The target is a HotDog domain-containing protein from Coniochaeta sp. 2T2.1.

Target sequence: MRTWLAGIIPHITFVSSTPQSKDQNATVTFRFAVQPEHSNGFGNLHGGCNSTLFDFCTSAVLGMVNEPGFFFWFGVSRQLNVTYLKPVPVGESVLIESELVHIGKRMAHIKGRMRSERNGVLLCTCEHDKVNTDTNML

Starting binder sequence: MPSIKEKFALLIAYFLLGESPPDDPSDPDDKLKFVEIIDDDDDKLRFKVKLGDGSSVYFEIEKVSEDDPTTYKFRIIDEE

Folding the sequences together gives this model.
Amino acid sequence: MRTWLAGIIPHITFVSSTPQSKDQNATVTFRFAVQPEHSNGFGNLHGGCNSTLFDFCTSAVLGMVNEPGFFFWFGVSRQLNVTYLKPVPVGESVLIESELVHIGKRMAHIKGRMRSERNGVLLCTCEHDKVNTDTNML
Amino acid sequence: MPSIKEKFALLIAYFLLGESPPDDPSDPDDKLKFVEIIDDDDDKLRFKVKLGDGSSVYFEIEKVSEDDPTTYKFRIIDEE
């Protein structure tokens, strides 16, 4: 495996999105099929793999609003905070829902939620703060 | 504006190349020189990402075309 992400990306499926409007935040939903190579020593999704999934999937919601000069390269993470509520066993299919909670010229605040696709149970949450690298406000 | 498939290609490229800010943030092509579209049709986008060591990683983004045109799968392909 030539890169860290090569083992993760092929198991991610884009499911759906909703656009940003005055009445709703942009969202993006991915599906991820947990494979044995993603597991910790107890047969559950490794916390580091989980954090990487949230980094990718929450960054993706910026694609709903970005344009040249505005989060075009998805910004740079200032903070990624993952809360592990329940174990995610190998063989689980999860839905990872990302919501663009706030976006301004310099900062975006994104929420992520990971749910079991089978029964809808919330497994993990994420808060992701990104800085726009396309601004020259320095 | 890039299509949704092209935005996924940019996101994948961003993660593979690292999160270095572009030298010119207003230039939409700053990092595009490391991304080459191989095939682009209604159902799939094939592209490669050129890494700093001169090697390339090949990807395919495929729309699930039967009854759900909004679903996309990602694959790493070995074609060089």
């Amino acid at each position: 495996m030539r890169t860290w992400l090569a083992g993760i990306i092929p198991h991610i499926t884009f499911v759906s999105s909703t656009p940003q409007s005055k009445d709703q935040n942009a969202t993006v939903t991915f599906r991820f099929a947990v494979q044995p190579e993603h597991s910790n020593g107890f047969g559950n999704l490794h916390g580091g793999c989980n954090s990487t999934l949230f980094d990718f999937c929450t960054s993706a919601v910026l694609g709903m609003v970005n344009e040249p000069g505005f989060f075009f390269w998805f910004g740079v993470s200032r903070q990624l905070n993952v809360t592990y509520l329940k174990p995610v066993p190998v063989g689980e299919s999860v839905l990872i829902e990302s919501e663009l909670v706030h976006i301004g010229k310099r900062m975006a605040h994104i929420k992520g939620r990971m749910r079991s696709e089978r029964n809808g149970v919330l497994l993990c949450t994420c808060e992701h703060d990104k800085v726009n690298t396309d601004t020259n406000m320095l | 504006m890039p299509s949704i498939k092209e935005k996924f290609a940019l996101l994948i490229a961003y993660f593979l190349l690292g999160e270095s800010p572009p030298d010119d943030p207003s230039d939409p092509d700053d990092k595009l020189k490391f991304v080459e579209i191989i095939d682009d049709d209604d159902d799939k986008l094939r592209f490669k990402v050129k890494l700093g060591d001169g090697s390339s990683v090949y990807f395919e983004i495929e729309k699930v075309s039967e009854d759900d045109p909004t679903t996309y799968k990602f694959r790493i392909i070995d074609e060089e």

All structures and binding outcomes here are computed predictions, with no laboratory measurement behind them.

## Design 1: Y72E

What does Y72E do in the binder's fourth strand? It gives a poorer predicted binder, and the starting sequence remains the running best. The tyrosine rests against target F14, and their backbones hydrogen-bond. With glutamate, no reliable pose emerges, perhaps because a charged side chain cannot replace the ring's hydrophobic contact.

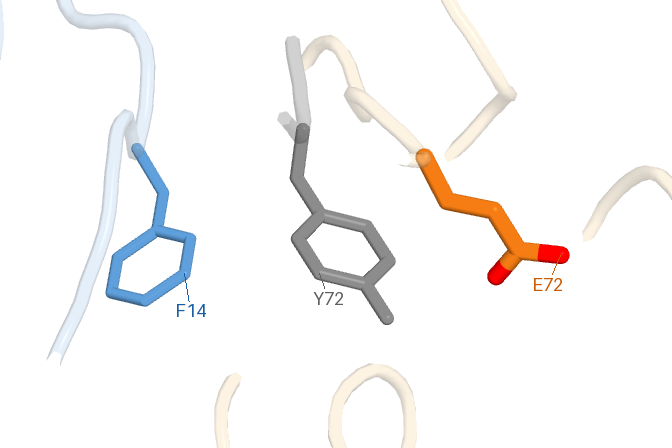
Y72E beside target F14, overlaid on the earlier pose, with the old side chain gray, the new one orange and target residues blue. In every panel, a dashed line is a polar contact in that particular model; a bond that most other predictions lack is treated as absent in the text.

## Design 2: F15G

How does F15G affect the binder's first helix? The modelled interface improves, making this the running best. The phenylalanine lies against target L5, D55, F56 and S59, whereas glycine only grazes L5 and F56. Binder Y14 now hydrogen-bonds to target S59, and binder L16 reaches target A6. Removing the ring may let these neighbors settle closer, although some hydrophobic contacts elsewhere disappear.

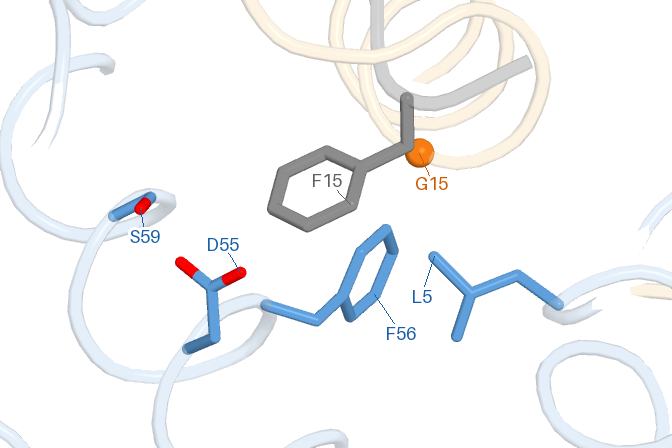
F15G with target L5, D55, F56 and S59.

## Design 3: L16F

What follows from L16F, next along that helix? The result is a predicted loss, so leucine stays. Phenylalanine keeps the contacts with target L5 and A6 and adds T3. However, binder Y14 loses target S59, and binder E19 loses its salt bridge to target K130. The bulkier ring may nudge the helix away from these polar partners.

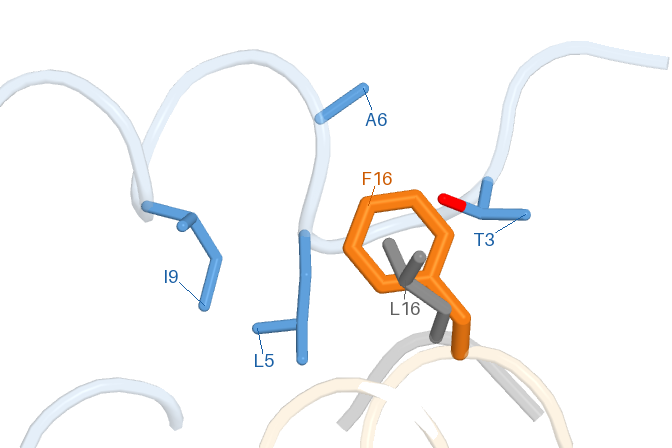
L16F with target T3, L5, A6 and I9.

## Design 4: F74Y

How does the fourth strand respond to F74Y? The modelled interface deteriorates sharply, and the mutation is dropped. Binder F74 nestles among target I9, I12 and F30, but tyrosine retains only I9. The salt bridge from binder E19 also goes. The added hydroxyl probably fits badly among side chains that offer it no hydrogen bond.

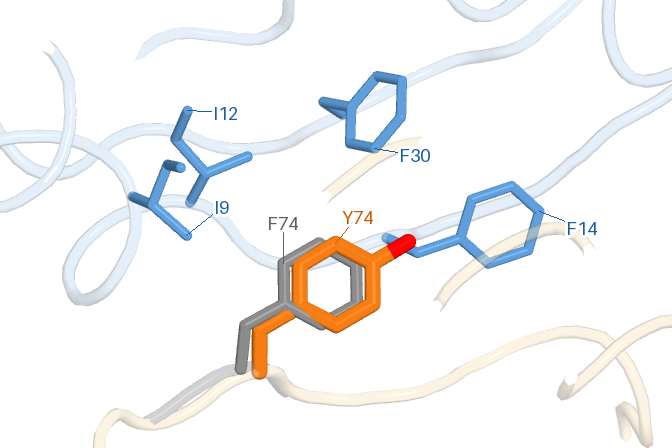
F74Y with target I9, I12, F14 and F30.

## Design 5: E19T+Y72S

What happens with E19T+Y72S? This is a much poorer predicted binder and is set aside. Binder E19, in a loop, touches target V76, hydrogen-bonds to S77 and pairs with K130, despite the like charge of nearby D55. Threonine is shorter and uncharged, while serine removes the ring that meets target F14. No dependable pose is found, and either mutation could be responsible.

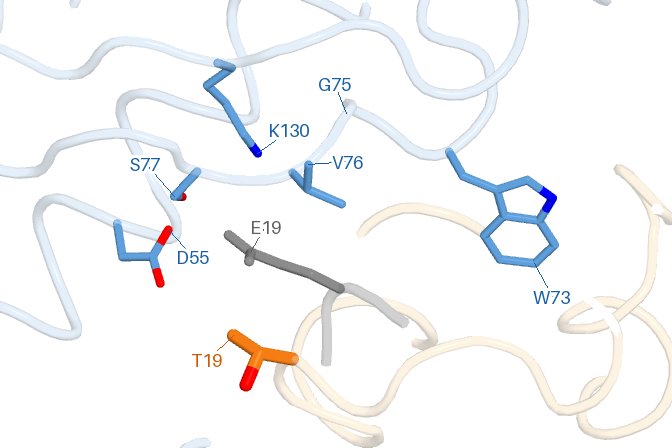
E19T with target D55, V76, S77 and K130.

## Design 6: P21A+V57M

Where does P21A+V57M lead? Predicted binding is about the same, and neither mutation is kept. Binder loop position 21 has no lasting target contact with either side chain. In the third strand, valine just brushes target M1, while the longer methionine reaches A6. Hydrophobic contacts gained elsewhere may be offset by binder Y14 losing its hydrogen bond to target S59.

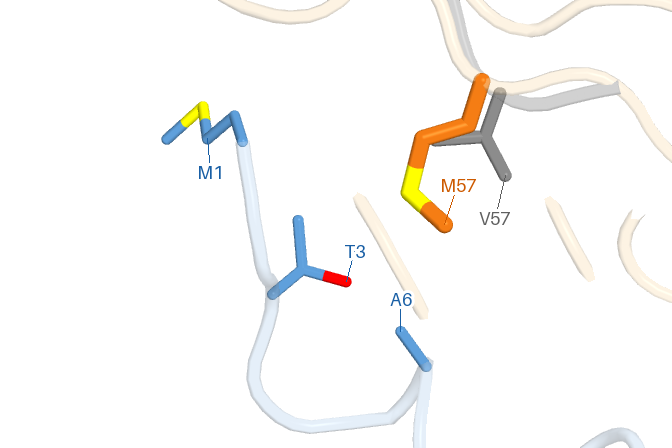
V57M with target M1, T3 and A6.

## Design 7: L16I+D29E

What comes of L16I+D29E? The pair brings a predicted gain and becomes the running best. At binder position 16, leucine's contacts with target L5 and A6 give way to isoleucine's with T3, A6 and I9. In the binder loop, D29 has no steady partner, but the longer glutamate lies against target P68 and F72. Reshaped packing and extra reach could each help, and their effects cannot be separated.

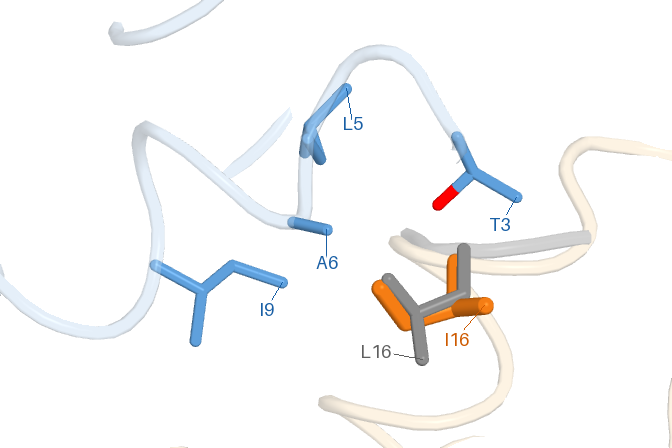
L16I with target T3, L5, A6 and I9.

## Design 8: T71Y

What is the effect of T71Y, in the loop before the fourth strand? The modelled interface is essentially as good as before, so threonine stays. It skims target T13, F14 and V15, while tyrosine makes firmer contact with V15. Binder L10 meanwhile loses target W73, which may cancel any benefit from the ring.

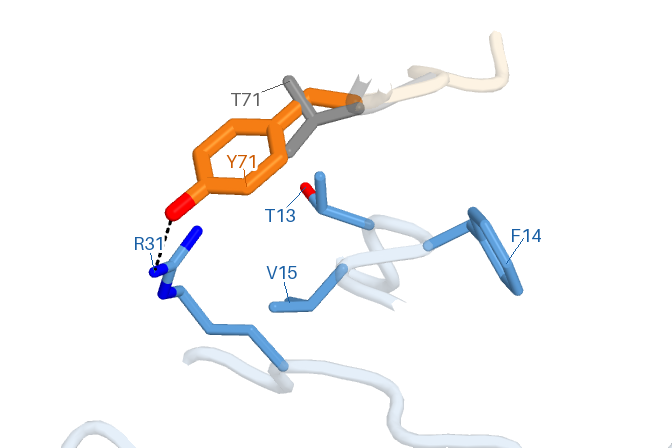
T71Y with target T13, F14, V15 and R31.

## Design 9: P21L

How does the binder fare with P21L? It suffers a large predicted loss, and proline is retained. Proline only grazes target T133, and leucine finds no steady partner. Elsewhere, binder L10 loses target F74 and binder Y14 loses its hydrogen bond to target S59. Local contacts do not explain the drop, and loss of proline's rigidity is an incomplete answer, since the earlier design with alanine here holds level.

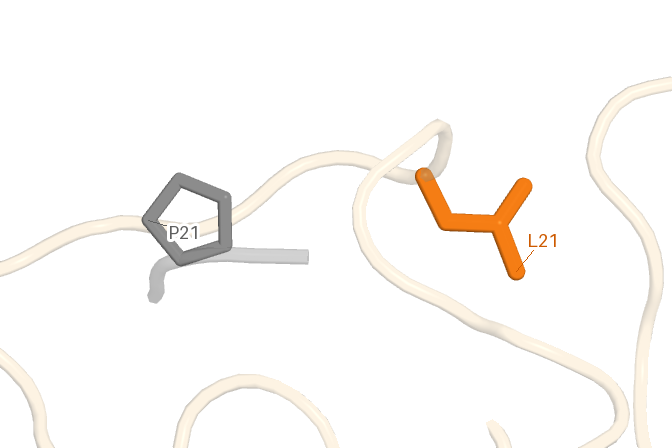
P21L, with the old binder overlaid on the new pose and no target residue near enough to draw.

## Design 10: K7Q+V57M+T71V

What do K7Q+V57M+T71V do together? They make a better predicted binder, which takes over as the running best. In the first helix, glutamine keeps lysine's hydrogen bonds to the target G63 backbone and the N66 side chain, but gives up the N66 backbone. Binder M57 lightly touches target M1, T3 and A6, and binder V71 skims target T13 and F14. Binder P69 gains contact with target V15. These small shifts do not single out a cause.

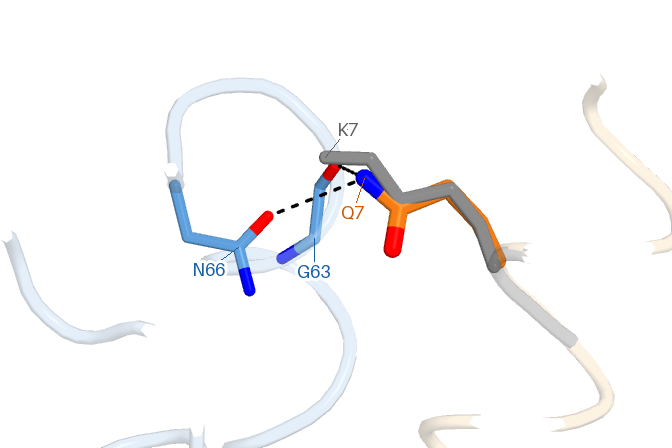
K7Q with target G63 and N66.

## Design 11: L11Y+A13Y+M57F

How does L11Y+A13Y+M57F turn out? The modelled interface deteriorates greatly, and all three mutations are discarded. In the running best, binder L11 fits against target F56, A60 and F74, binder A13 meets target W73, and binder M57 makes only glancing contacts. With rings at all three positions, no trustworthy pose remains. Crowding along the helix is plausible, but no single mutation can be blamed.

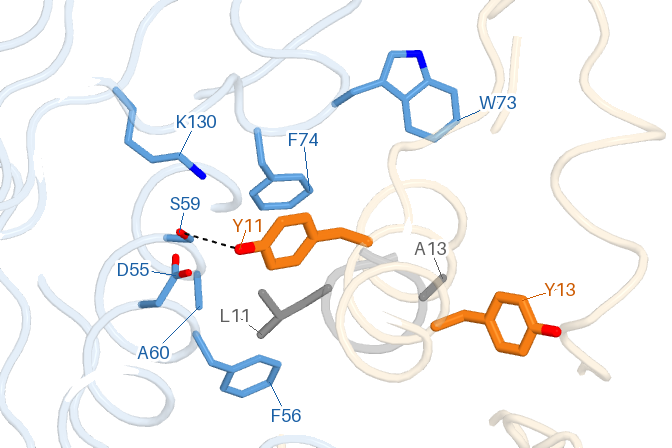
L11Y and A13Y with target F56, A60, W73 and F74.

## Design 12: F8L

What does F8L change in the first helix? The modelled interface improves, and this becomes the running best. Leucine touches target F14 just as phenylalanine does. Elsewhere, binder L11 reaches target F30, while binder P28 and T70 gain hydrogen bonds to the backbones of target G69 and V15, respectively. The smaller hydrophobic side chain may allow closer seating, though binder A13 and P69 lose contacts.

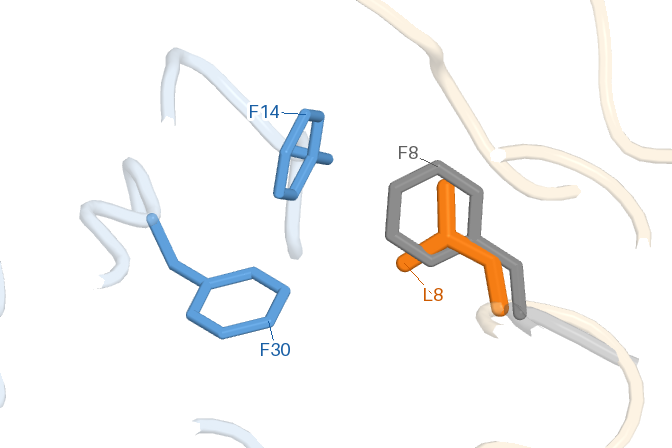
F8L with target F14 and F30.

## Design 13: Y14K+E19D+K31T

What results from Y14K+E19D+K31T? This is a poorer predicted binder and is not carried forward. Binder Y14 hydrogen-bonds to target S59 and K130 and leans on W73 and F74. Lysine keeps the aromatic neighbors but loses those bonds and puts a positive charge near K130. The shorter binder D19 retains target V76 but loses S77 and the K130 salt bridge. In the second helix, T31 touches target W73 as K31 does. The lost polar contacts are the likely cost, though no mutation is tested alone.

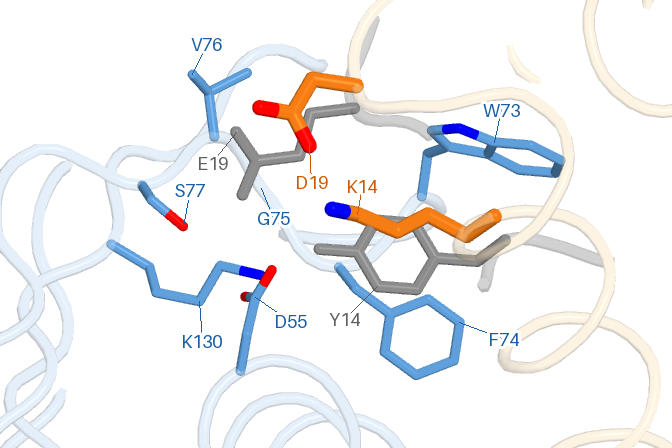
Y14K and E19D with target W73, F74, V76, S77 and K130.

## Design 14: F74V

How does F74V compare with the running best? It is a predicted loss, so phenylalanine stays. Valine touches target I9 but no longer reaches I12 or F30. Together with the tyrosine result, this suggests that the patch needs a side chain both large and fully nonpolar.

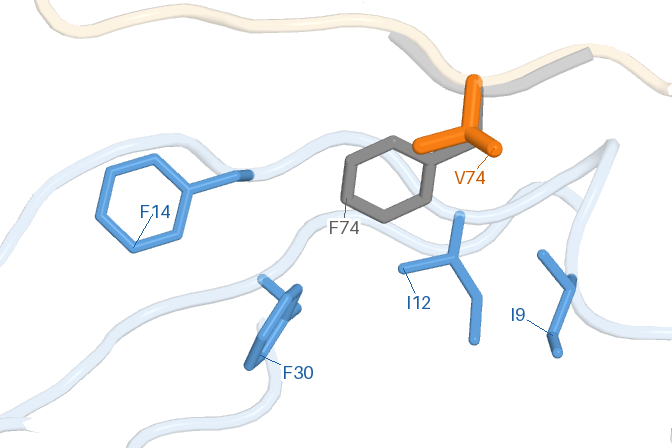
F74V with target I9, I12, F14 and F30.

## Design 15: Y14P

What does Y14P do to the complex? It gives a far poorer predicted binder and is dropped. Tyrosine's contacts with target S59, W73, F74 and K130 vanish, and proline makes no lasting ones. The pose shifts, with binder L10 losing target W73 and F74. Proline lacks a backbone NH, so it may distort the first helix as well as remove an anchor.

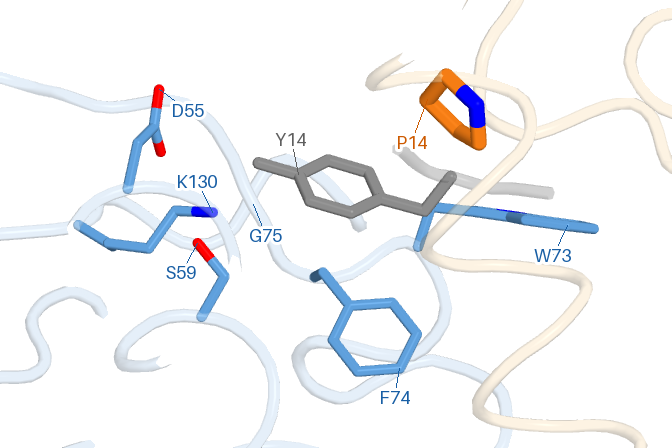
Y14P with target S59, W73, F74 and K130.

## Design 16: L10I

What about L10I, in the same helix? Predicted binding is practically unchanged, and leucine stays. Isoleucine keeps target W73 and F74 but loses F72. Binder A13 and P21 gain contact with target W73, while binder Q7 loses its hydrogen bonds. These changes may roughly balance.

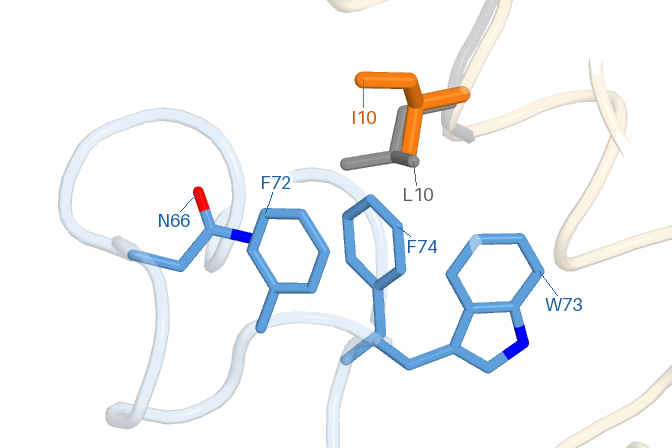
L10I with target N66, F72, W73 and F74.

## What the target wants

The best overall is design 12, which carries K7Q+F8L+F15G+L16I+D29E+V57M+T71V. It is a far better predicted binder than the start, with a confidently modelled interface.

Final binder sequence: MPSIKEQLALLIAYGILGESPPDDPSDPEDKLKFVEIIDDDDDKLRFKVKLGDGSSMYFEIEKVSEDDPTVYKFRIIDEE

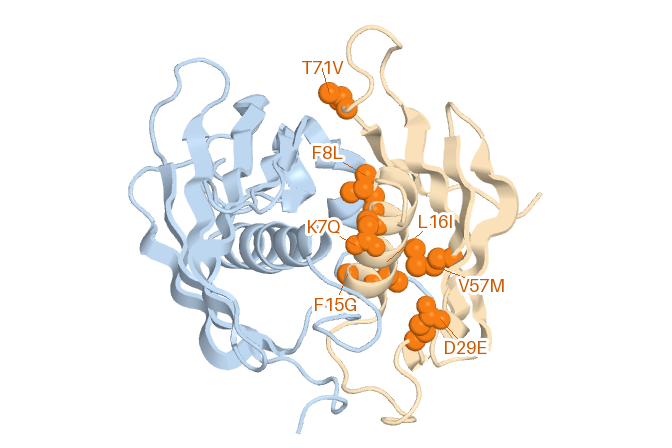
The whole final complex, with the target pale blue, the binder pale orange and side chains that differ from the start as orange spheres.

The predictions favor a first helix with moderately sized hydrophobic side chains: leucine at binder position 8 against target F14, leucine or isoleucine at 10 against W73 and F74, leucine at 11 among F30, F56, A60 and F74, and isoleucine at 16 near T3, L5 and I9. Glycine suits position 15 better than phenylalanine.

In the fourth strand, they favor binder Y72 alongside target F14, and binder F74 among target I9, I12 and F30. The main polar anchors are binder Y14, bonded to target S59 and K130, and binder E19, long and acidic enough to engage target S77 and K130.

The predictions argue against phenylalanine at binder position 16, proline at 14, leucine at 21, glutamate at 72, and tyrosine or valine at 74. Combinations that add rings at 11, 13 and 57, or strip the polar contacts at 14 and 19, are also best avoided.